Student: What is the starting design, and how does it sit on its target?

Tutor: It is a nanobody against a winged helix-turn-helix domain-containing protein from Enterobacter.

Target: MNKSIYGYLLNGNILFDIANKKIVYYSFEGADLPISFKVVTLSDTQSRLLFFLLANRKKEVIDKSEILNYVWDSFNLSSSSQRLWQTMNDLKKKLSYVSIPDSFIQNVYGAGYYIDDSVVAPLYVG

Starting nanobody: QVQLQESGGGLVQAGGSLRLSCAASGNIVSKNVMGWYRQAPGKEREFVAAILTSGIPLYADSVKGRFTISRDNAKNTVYLQMNSLKPEDTAVYYCASGFSVYWGQGTQVTVSS

Folding the sequences together gives this model.
């Protein structure tokens, strides 16, 4: 059981905080050590979508029907390909704001999605 | 300029323990996410542990339960207590601020079988 997971570190400097549904981008901005950050808040469905993709990041293809079930059906919400597409686009806009490229989540036409696992580190509370 | 200086590395037998220290110039440890990364020969640098400004400690799966990150704000120092060391833990260990935004110079940890 994975109750101890706090979130994921993306590209070394972007924190996905699962419980608070937030993405925090850390950056260096000057000659001194002033670390700055941006915060983006995710909707419930965006947070569940991002979590599911990250939790399944090692699969060559993350199946579309499994995404629909996890994000909507298991919460007694109607699911559809249109809702997934819309939520994915909105999520990608928020990720782009914190400098995560569109290539991080790639559509595998007719099958599902793929995550660039090479830039992902899970974070566990000790 | 702010500097991060790691110490406490060395050679240790498998199953042993080491405690790494990271001394920061300036008063930054209480104000920033501080952490540890490691790089084994021929591999990419990987996340090990971090401590948030709130004090919440975070760990990679491979070290959870064996390593403990802590800090002493008065000494502006971050620590990594490493227990039950394995040969797979052999790497250069780097102190970092803001996750991967700013780095120290590294300290070698070698775990012999």
């Amino acid at each position: 059981m994975n109750k101890s997971i706090y979130g994921y570190l993306l590209n070394g400097n972007i924190l996905f905080d699962i419980a608070n549904k937030k993405i925090v981008y850390y950056s260096f901005e000057g000659a001194d050590l002033p670390i700055s950050f941006k915060v983006v808040t995710l909707s419930d469905t965006q947070s569940r979508l991002l979590f599911f993709l990250l939790a399944n990041r090692k699969k060559e293809v993350i199946d579309k029907s499994e995404i629909l079930n996890y994000v909507w059906d298991s919460f007694n919400l109607s699911s559809s390909s249109q809702r997934l597409w819309q939520t994915m686009n909105d999520l990608k806009k928020k990720l782009s704001y914190v400098s995560i490229p569109d290539s991080f989540i790639q559509n595998v036409y007719g099958a599902g999605y793929y995550i660039d696992d090479s830039v992902v580190a899970p974070l566990y509370v000790g | 300029q702010v500097q991060l200086q790691e110490s406490g590395g060395g050679l240790v037998q498998a199953g042993g323990s080491l405690r790494l220290s990271c001394a920061a110039s300036g008063n930054i440890v209480s104000k920033n996410v501080m952490g540890w990364y490691r790089q084994a020969p021929g591999k990419e640098r990987e996340f090990v542990a971090a401590i948030l400004t709130s004090g919440i400690p975070l760990y990679a799966d491979s070290v959870k339960g064996r390593f403990t990150i802590s800090r002493d704000n008065a000494k502006n120092t971050v620590y990594l207590q490493m227990n039950s060391l394995k040969p797979e833990d052999t790497a250069v260990y780097y102190c970092a601020s803001g996750f991967s935004v700013y780095w120290g110079q590294g300290t070698q940890v070698t775990v012999s079988s």

Numbering runs sequentially along each chain, not by an antibody scheme. Every structure and change in binding here is predicted, not measured.

In CDR2, L58 rests on target Y6, L123 and V125, while Y59 pairs its backbone with target Y124. In CDR3, F99 lies against target L9 and Y26, and V101 against target Y26, S27 and F28. CDR1 and the framework add further contacts.

Student: What does the nanobody edit Y59P do?

Tutor: It gives a far poorer predicted binder, with no reliable pose. Proline lacks a backbone NH, which probably disrupts the pairing Y59 makes with target Y124.

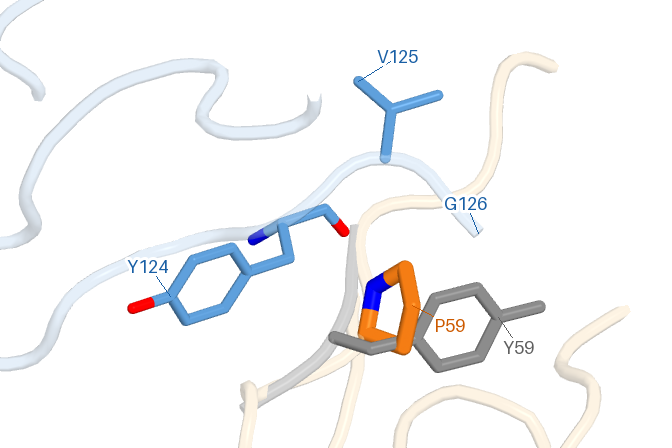
Y59P overlaid on the earlier pose near target Y124 and G126, with the old side chain gray, the new orange and the target blue. In every panel, a dashed line is a polar contact in that particular model; the text counts only contacts that most of the models share.

Student: And I28M/G98R/F99P?

Tutor: Predicted affinity is lower. The nanobody sits differently, with R98 forming a salt bridge to target D117, and position 99 leaves target L9 and Y26. Position 28 makes no lasting contact either way. Losing the phenylalanine may matter, but the edits come together.

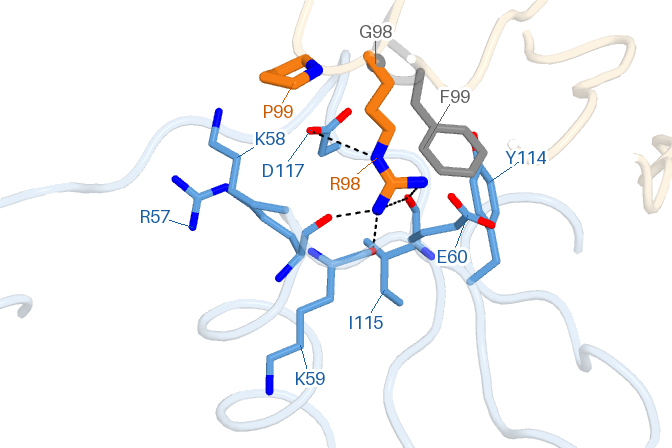
G98R and F99P in the new pose, old binder overlaid, near target K58, Y114 and D117.

Student: How does S100E/V101N/Y102L fare?

Tutor: It underperforms badly in silico and finds no dependable pose. It alters S100, which hydrogen-bonds to the backbone of target G12, and two residues touching target Y26, F28 and L33. Added charge and polarity may suit this surface poorly.

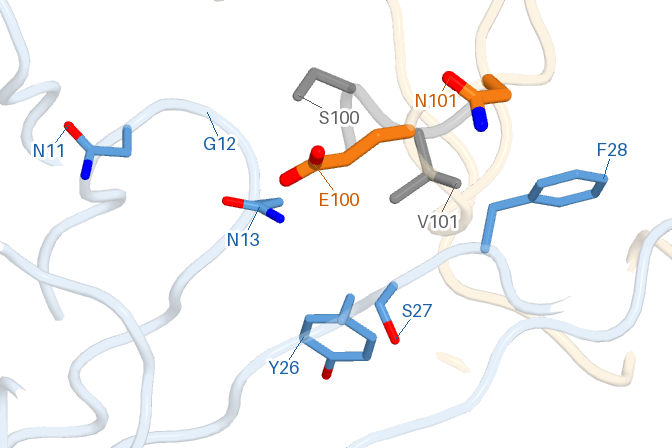
S100E and V101N overlaid on the earlier pose near target G12, Y26 and F28.

Student: What about I28T/L52Y/T53V?

Tutor: Predicted affinity is much lower, and the placement is uncertain. Of the original residues, only L52 steadily touches the target, at Y6. Tyrosine might crowd that spot, though no candidate isolates it.

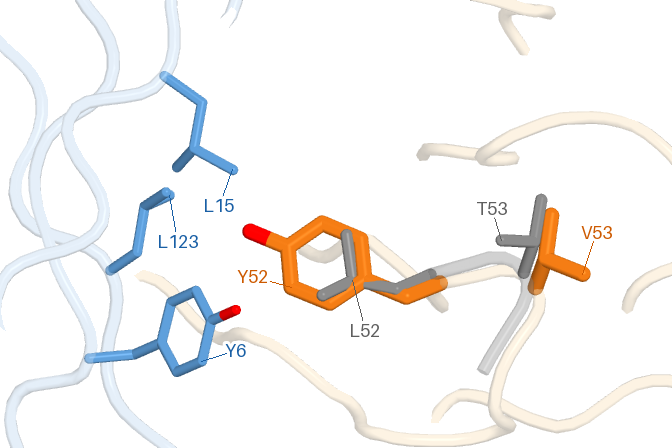
L52Y and T53V overlaid on the earlier pose near target Y6, L15 and L123.

Student: What happens with F99L?

Tutor: This is a poorer predicted binder. The pose changes, and L99 meets target D102, S103 and Q106 instead of L9 and Y26. Leucine is hydrophobic too, so the original site seems to need the broad, flat ring.

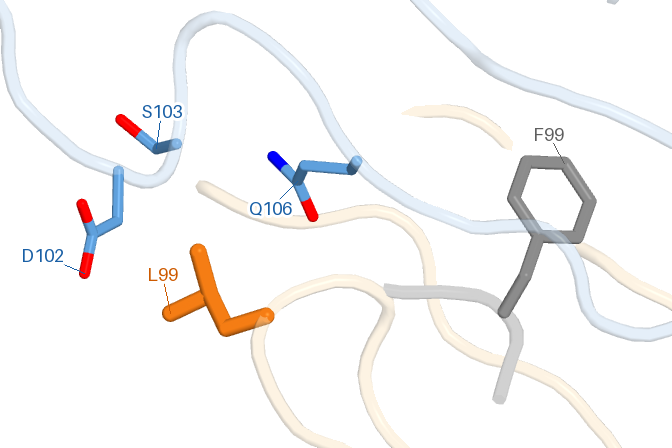
F99L in the new pose, old binder overlaid, near target D102, S103 and Q106.

Student: And L52N/Y59M/S100R?

Tutor: It strongly underperforms in silico, without a trustworthy pose. The original residues contact target Y6, Y124 and G12, so separate parts of the interface change at once and no single edit can be blamed.

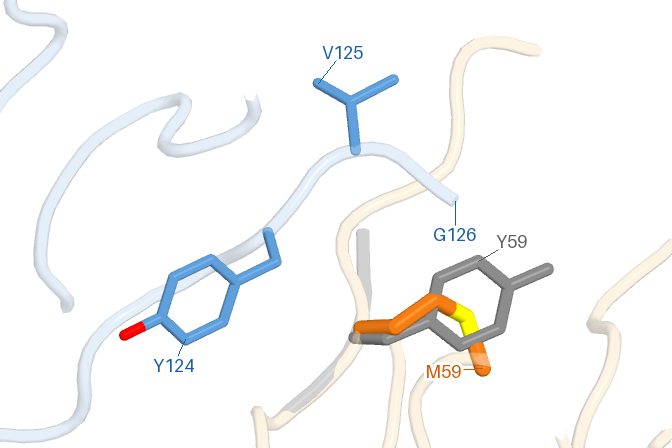
Y59M overlaid on the earlier pose near target Y124, V125 and G126.

Student: What does S97E do?

Tutor: Predicted affinity is about the same, so the edit is not kept. Serine only grazes target I35, whereas glutamate leans on it. The position evidently has room, but a charged tip has little to offer an isoleucine.

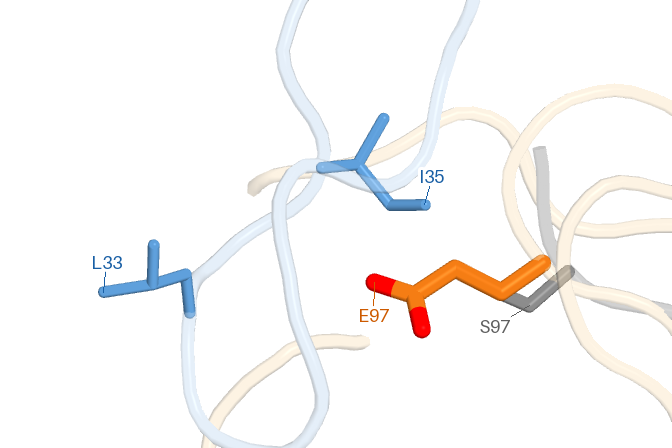
S97E near target L33 and I35.

Student: And I56V?

Tutor: It performs comparably in silico. The faint contact with target Y6 disappears, and the nanobody's N32 loses target I35, suggesting neither contributes much here. The starting sequence remains the best design so far.

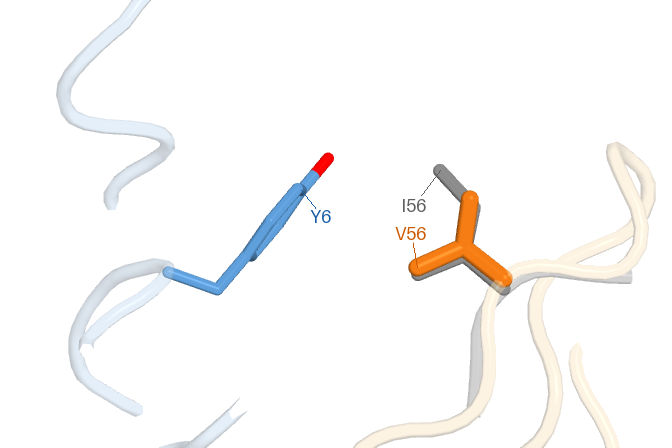
I56V near target Y6.

Student: How about L58I?

Tutor: That is a far poorer predicted binder, with no settled pose. L58 fits among target Y6, L123 and V125. Isoleucine is the same size but branches closer to the backbone, so shape probably matters as well as hydrophobicity.

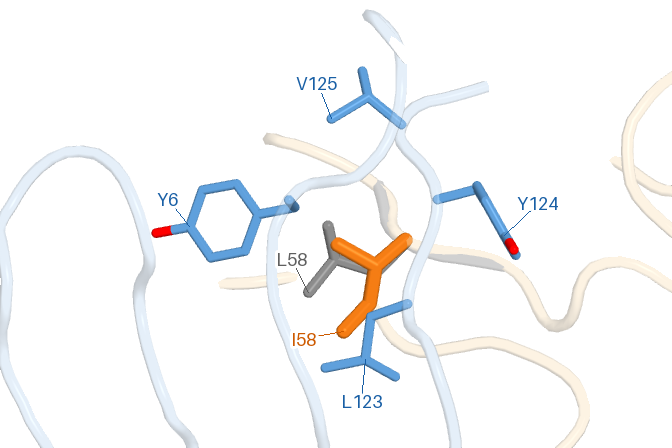
L58I overlaid on the earlier pose near target Y6, L123 and V125.

Student: What comes of F99Y?

Tutor: Predicted affinity is much lower, and no convincing pose emerges. The ring remains but gains a hydroxyl, which may be hard to accommodate where F99 meets target L9 and Y26.

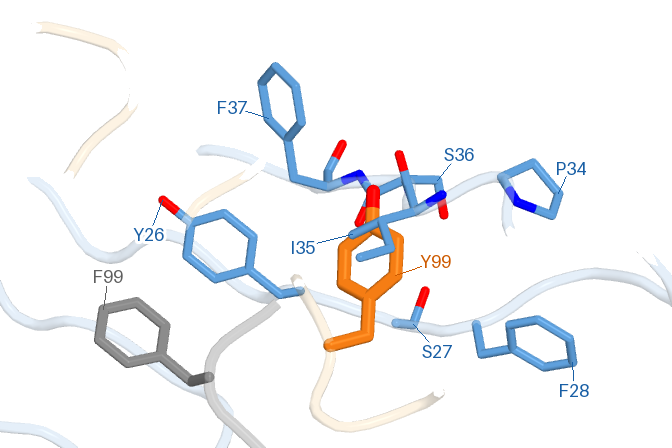
F99Y overlaid on the earlier pose near target Y26, F28 and I35.

Student: And P57L?

Tutor: It outperforms the start in silico and becomes the best design so far. Proline only brushes target Y124, V125 and G126, whereas L57 makes a backbone-to-backbone hydrogen bond with target G126. The benefit plausibly comes from freeing the backbone NH more than from the leucine side chain.

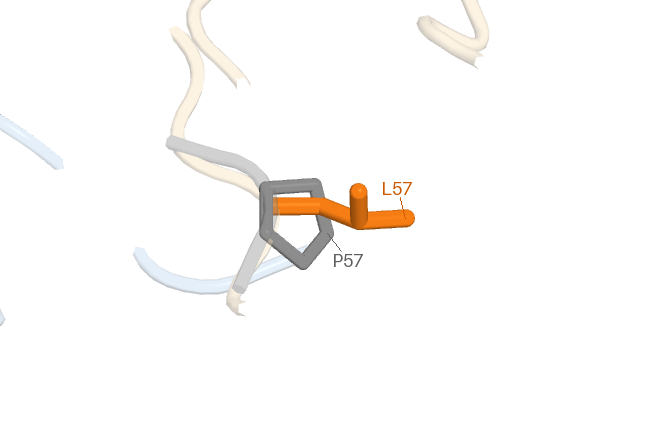
P57L, with no target residue close enough to be drawn.

Student: With L57 carried forward, what does Y102R do?

Tutor: Predicted affinity is far lower, with no reliable placement. In the best design so far, Y102 lies against target F28 and I35. A flexible, charged arginine is probably a poor match for those nonpolar side chains.

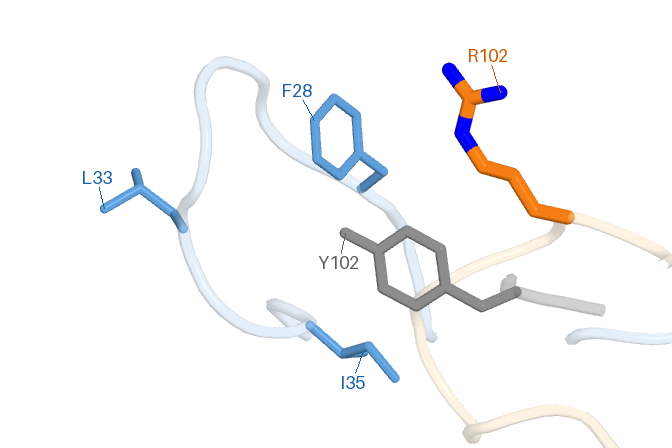
Y102R overlaid on the earlier pose near target F28, L33 and I35.

Student: What about Y59S/S100L/V101I?

Tutor: The candidate underperforms in silico. S59 keeps the backbone bond to target Y124 and L100 still bonds to target G12, but I101 lacks valine's contact with target Y26. The nanobody's Y37 also loses target L9, and its L58 loses target V125. Thinner hydrophobic packing may be the cause.

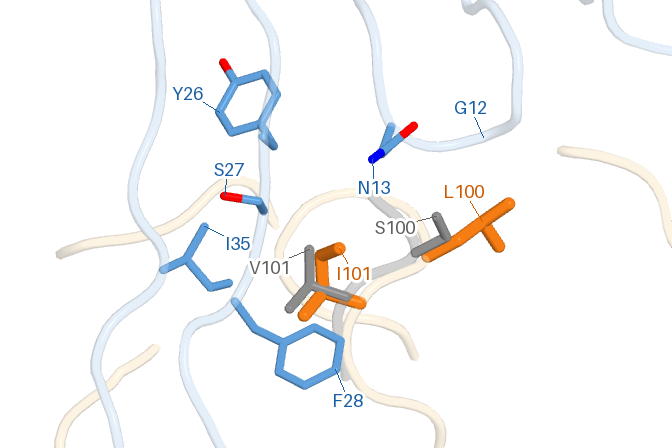
S100L and V101I near target G12, Y26 and F28.

Student: And G98I?

Tutor: It is a much poorer predicted binder, and its pose is unresolved. G98 sits just within reach of target Y26 and I35. There may be no room for a bulky side chain, or the loop may need glycine's flexibility.

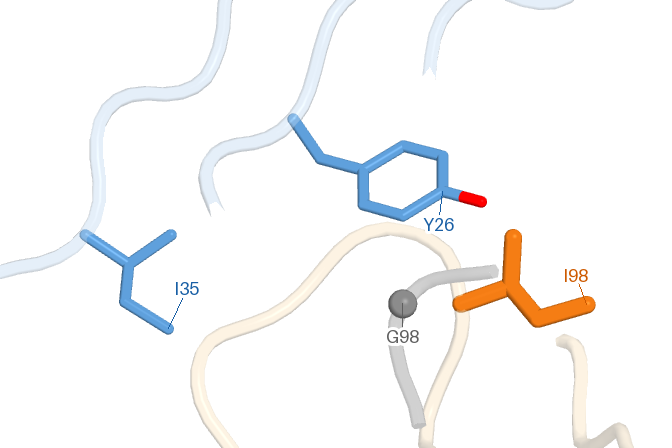
G98I near target Y26 and I35.

Student: How does S30A/N32M/S97W fare?

Tutor: Predicted affinity is higher, making this the best design so far. M32 keeps asparagine's contact with target I35 and adds target Y26. W97 covers target P34 and I35, where serine hardly reached, and position 30 makes no steady contact. The nanobody's Y37 gains a hydrogen bond to the backbone of target G12, while its Y102 loses target I35. Larger nonpolar side chains plausibly cover this patch better, though the credit cannot be divided.

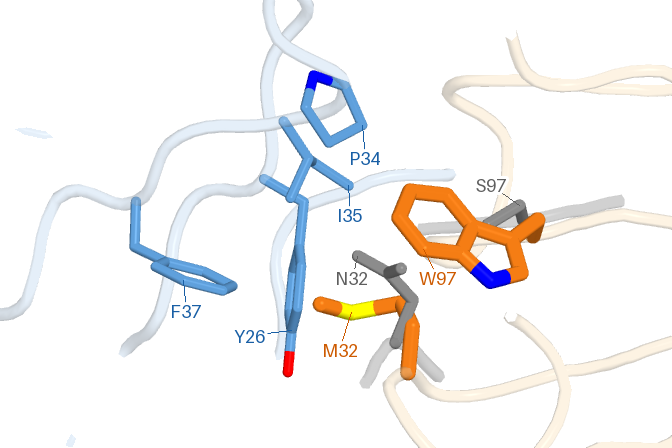
N32M and S97W near target Y26, P34 and I35.

Student: Building on that, what does L57V/F99W/Y102W do?

Tutor: It yields a poorer predicted binder. V57 keeps the backbone bond to target G126, and W99 adds target L123 to its contacts with L9, L15 and Y26. However, W102 loses tyrosine's packing on target F28 and P34 and its hydrogen bond to that proline's backbone, and the nanobody's I56 leaves target Y6. Those losses may outweigh the added contact.

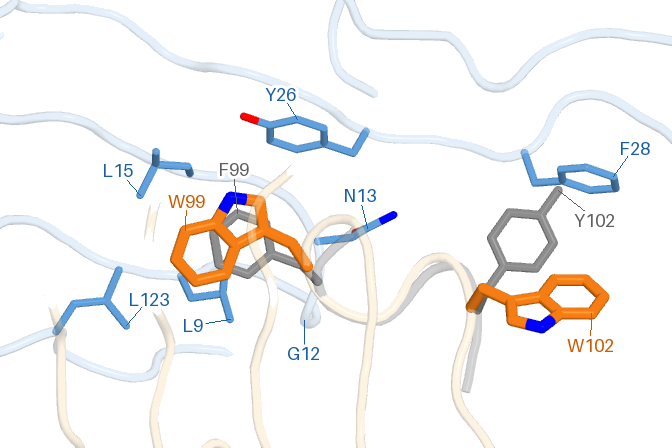
F99W and Y102W near target L9, Y26, F28 and L123.

Student: And F99L in this background?

Tutor: It underperforms heavily in silico. L99 touches target N13 and Y26 but gives up target L9 and L15. As before, leucine seems unable to fill the space the ring occupies.

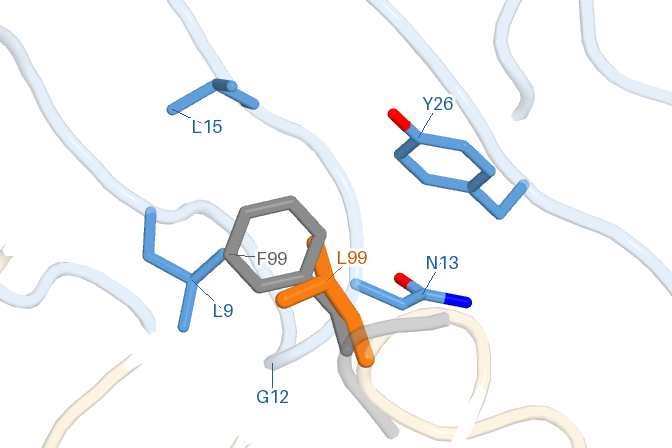
F99L near target L9, N13, L15 and Y26.

Student: What about Y102R in this background?

Tutor: Predicted affinity is much lower. Arginine still touches target F28 but loses both the packing and the hydrogen bond at target P34. The nanobody's I56 also loses target Y6, and its F99 loses target L15, suggesting that tyrosine helps seat the wider interface.

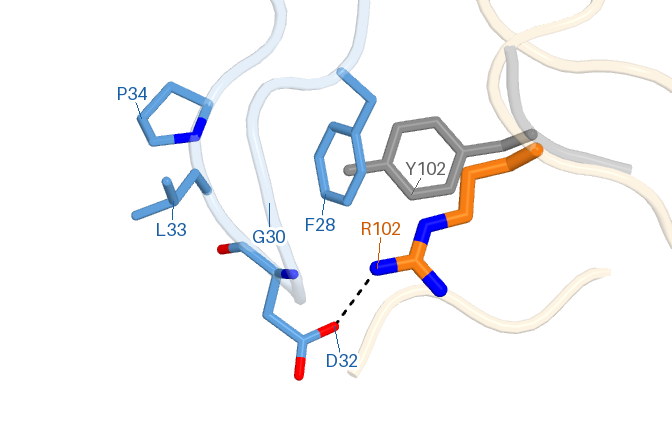
Y102R near target F28, L33 and P34.

Student: Which design is best overall?

Tutor: The one carrying S30A/N32M/P57L/S97W. It is a far better predicted binder than the start, although confidence in its modelled interface is only moderate.

Final nanobody: QVQLQESGGGLVQAGGSLRLSCAASGNIVAKMVMGWYRQAPGKEREFVAAILTSGILLYADSVKGRFTISRDNAKNTVYLQMNSLKPEDTAVYYCAWGFSVYWGQGTQVTVSS

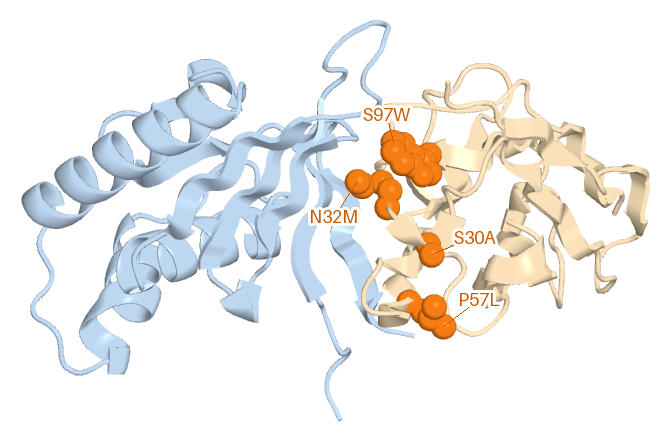
The whole final complex, with the target pale blue, the binder pale orange and side chains that differ from the start as orange spheres.

Student: So what does this target want from a binder?

Tutor: The predictions favor backbone pairing along the target's C-terminal end, combined with closely fitted hydrophobic side chains. Nanobody positions 57 and 59 bond to target G126 and Y124, so proline is best avoided at both. Between them, leucine at 58 fits target Y6, L123 and V125, where even isoleucine is disfavored.

In CDR3, the predictions favor phenylalanine at 99 against target L9, L15 and Y26, tyrosine at 102 against target F28 and P34, and glycine at 98. Methionine at 32 and tryptophan at 97 are favored around target I35, though the evidence is for the group with A30. S100 and V101 are worth keeping, but they are only ever changed alongside other residues. Avoid leucine or tyrosine at 99, arginine at 102 and a bulky side chain at 98.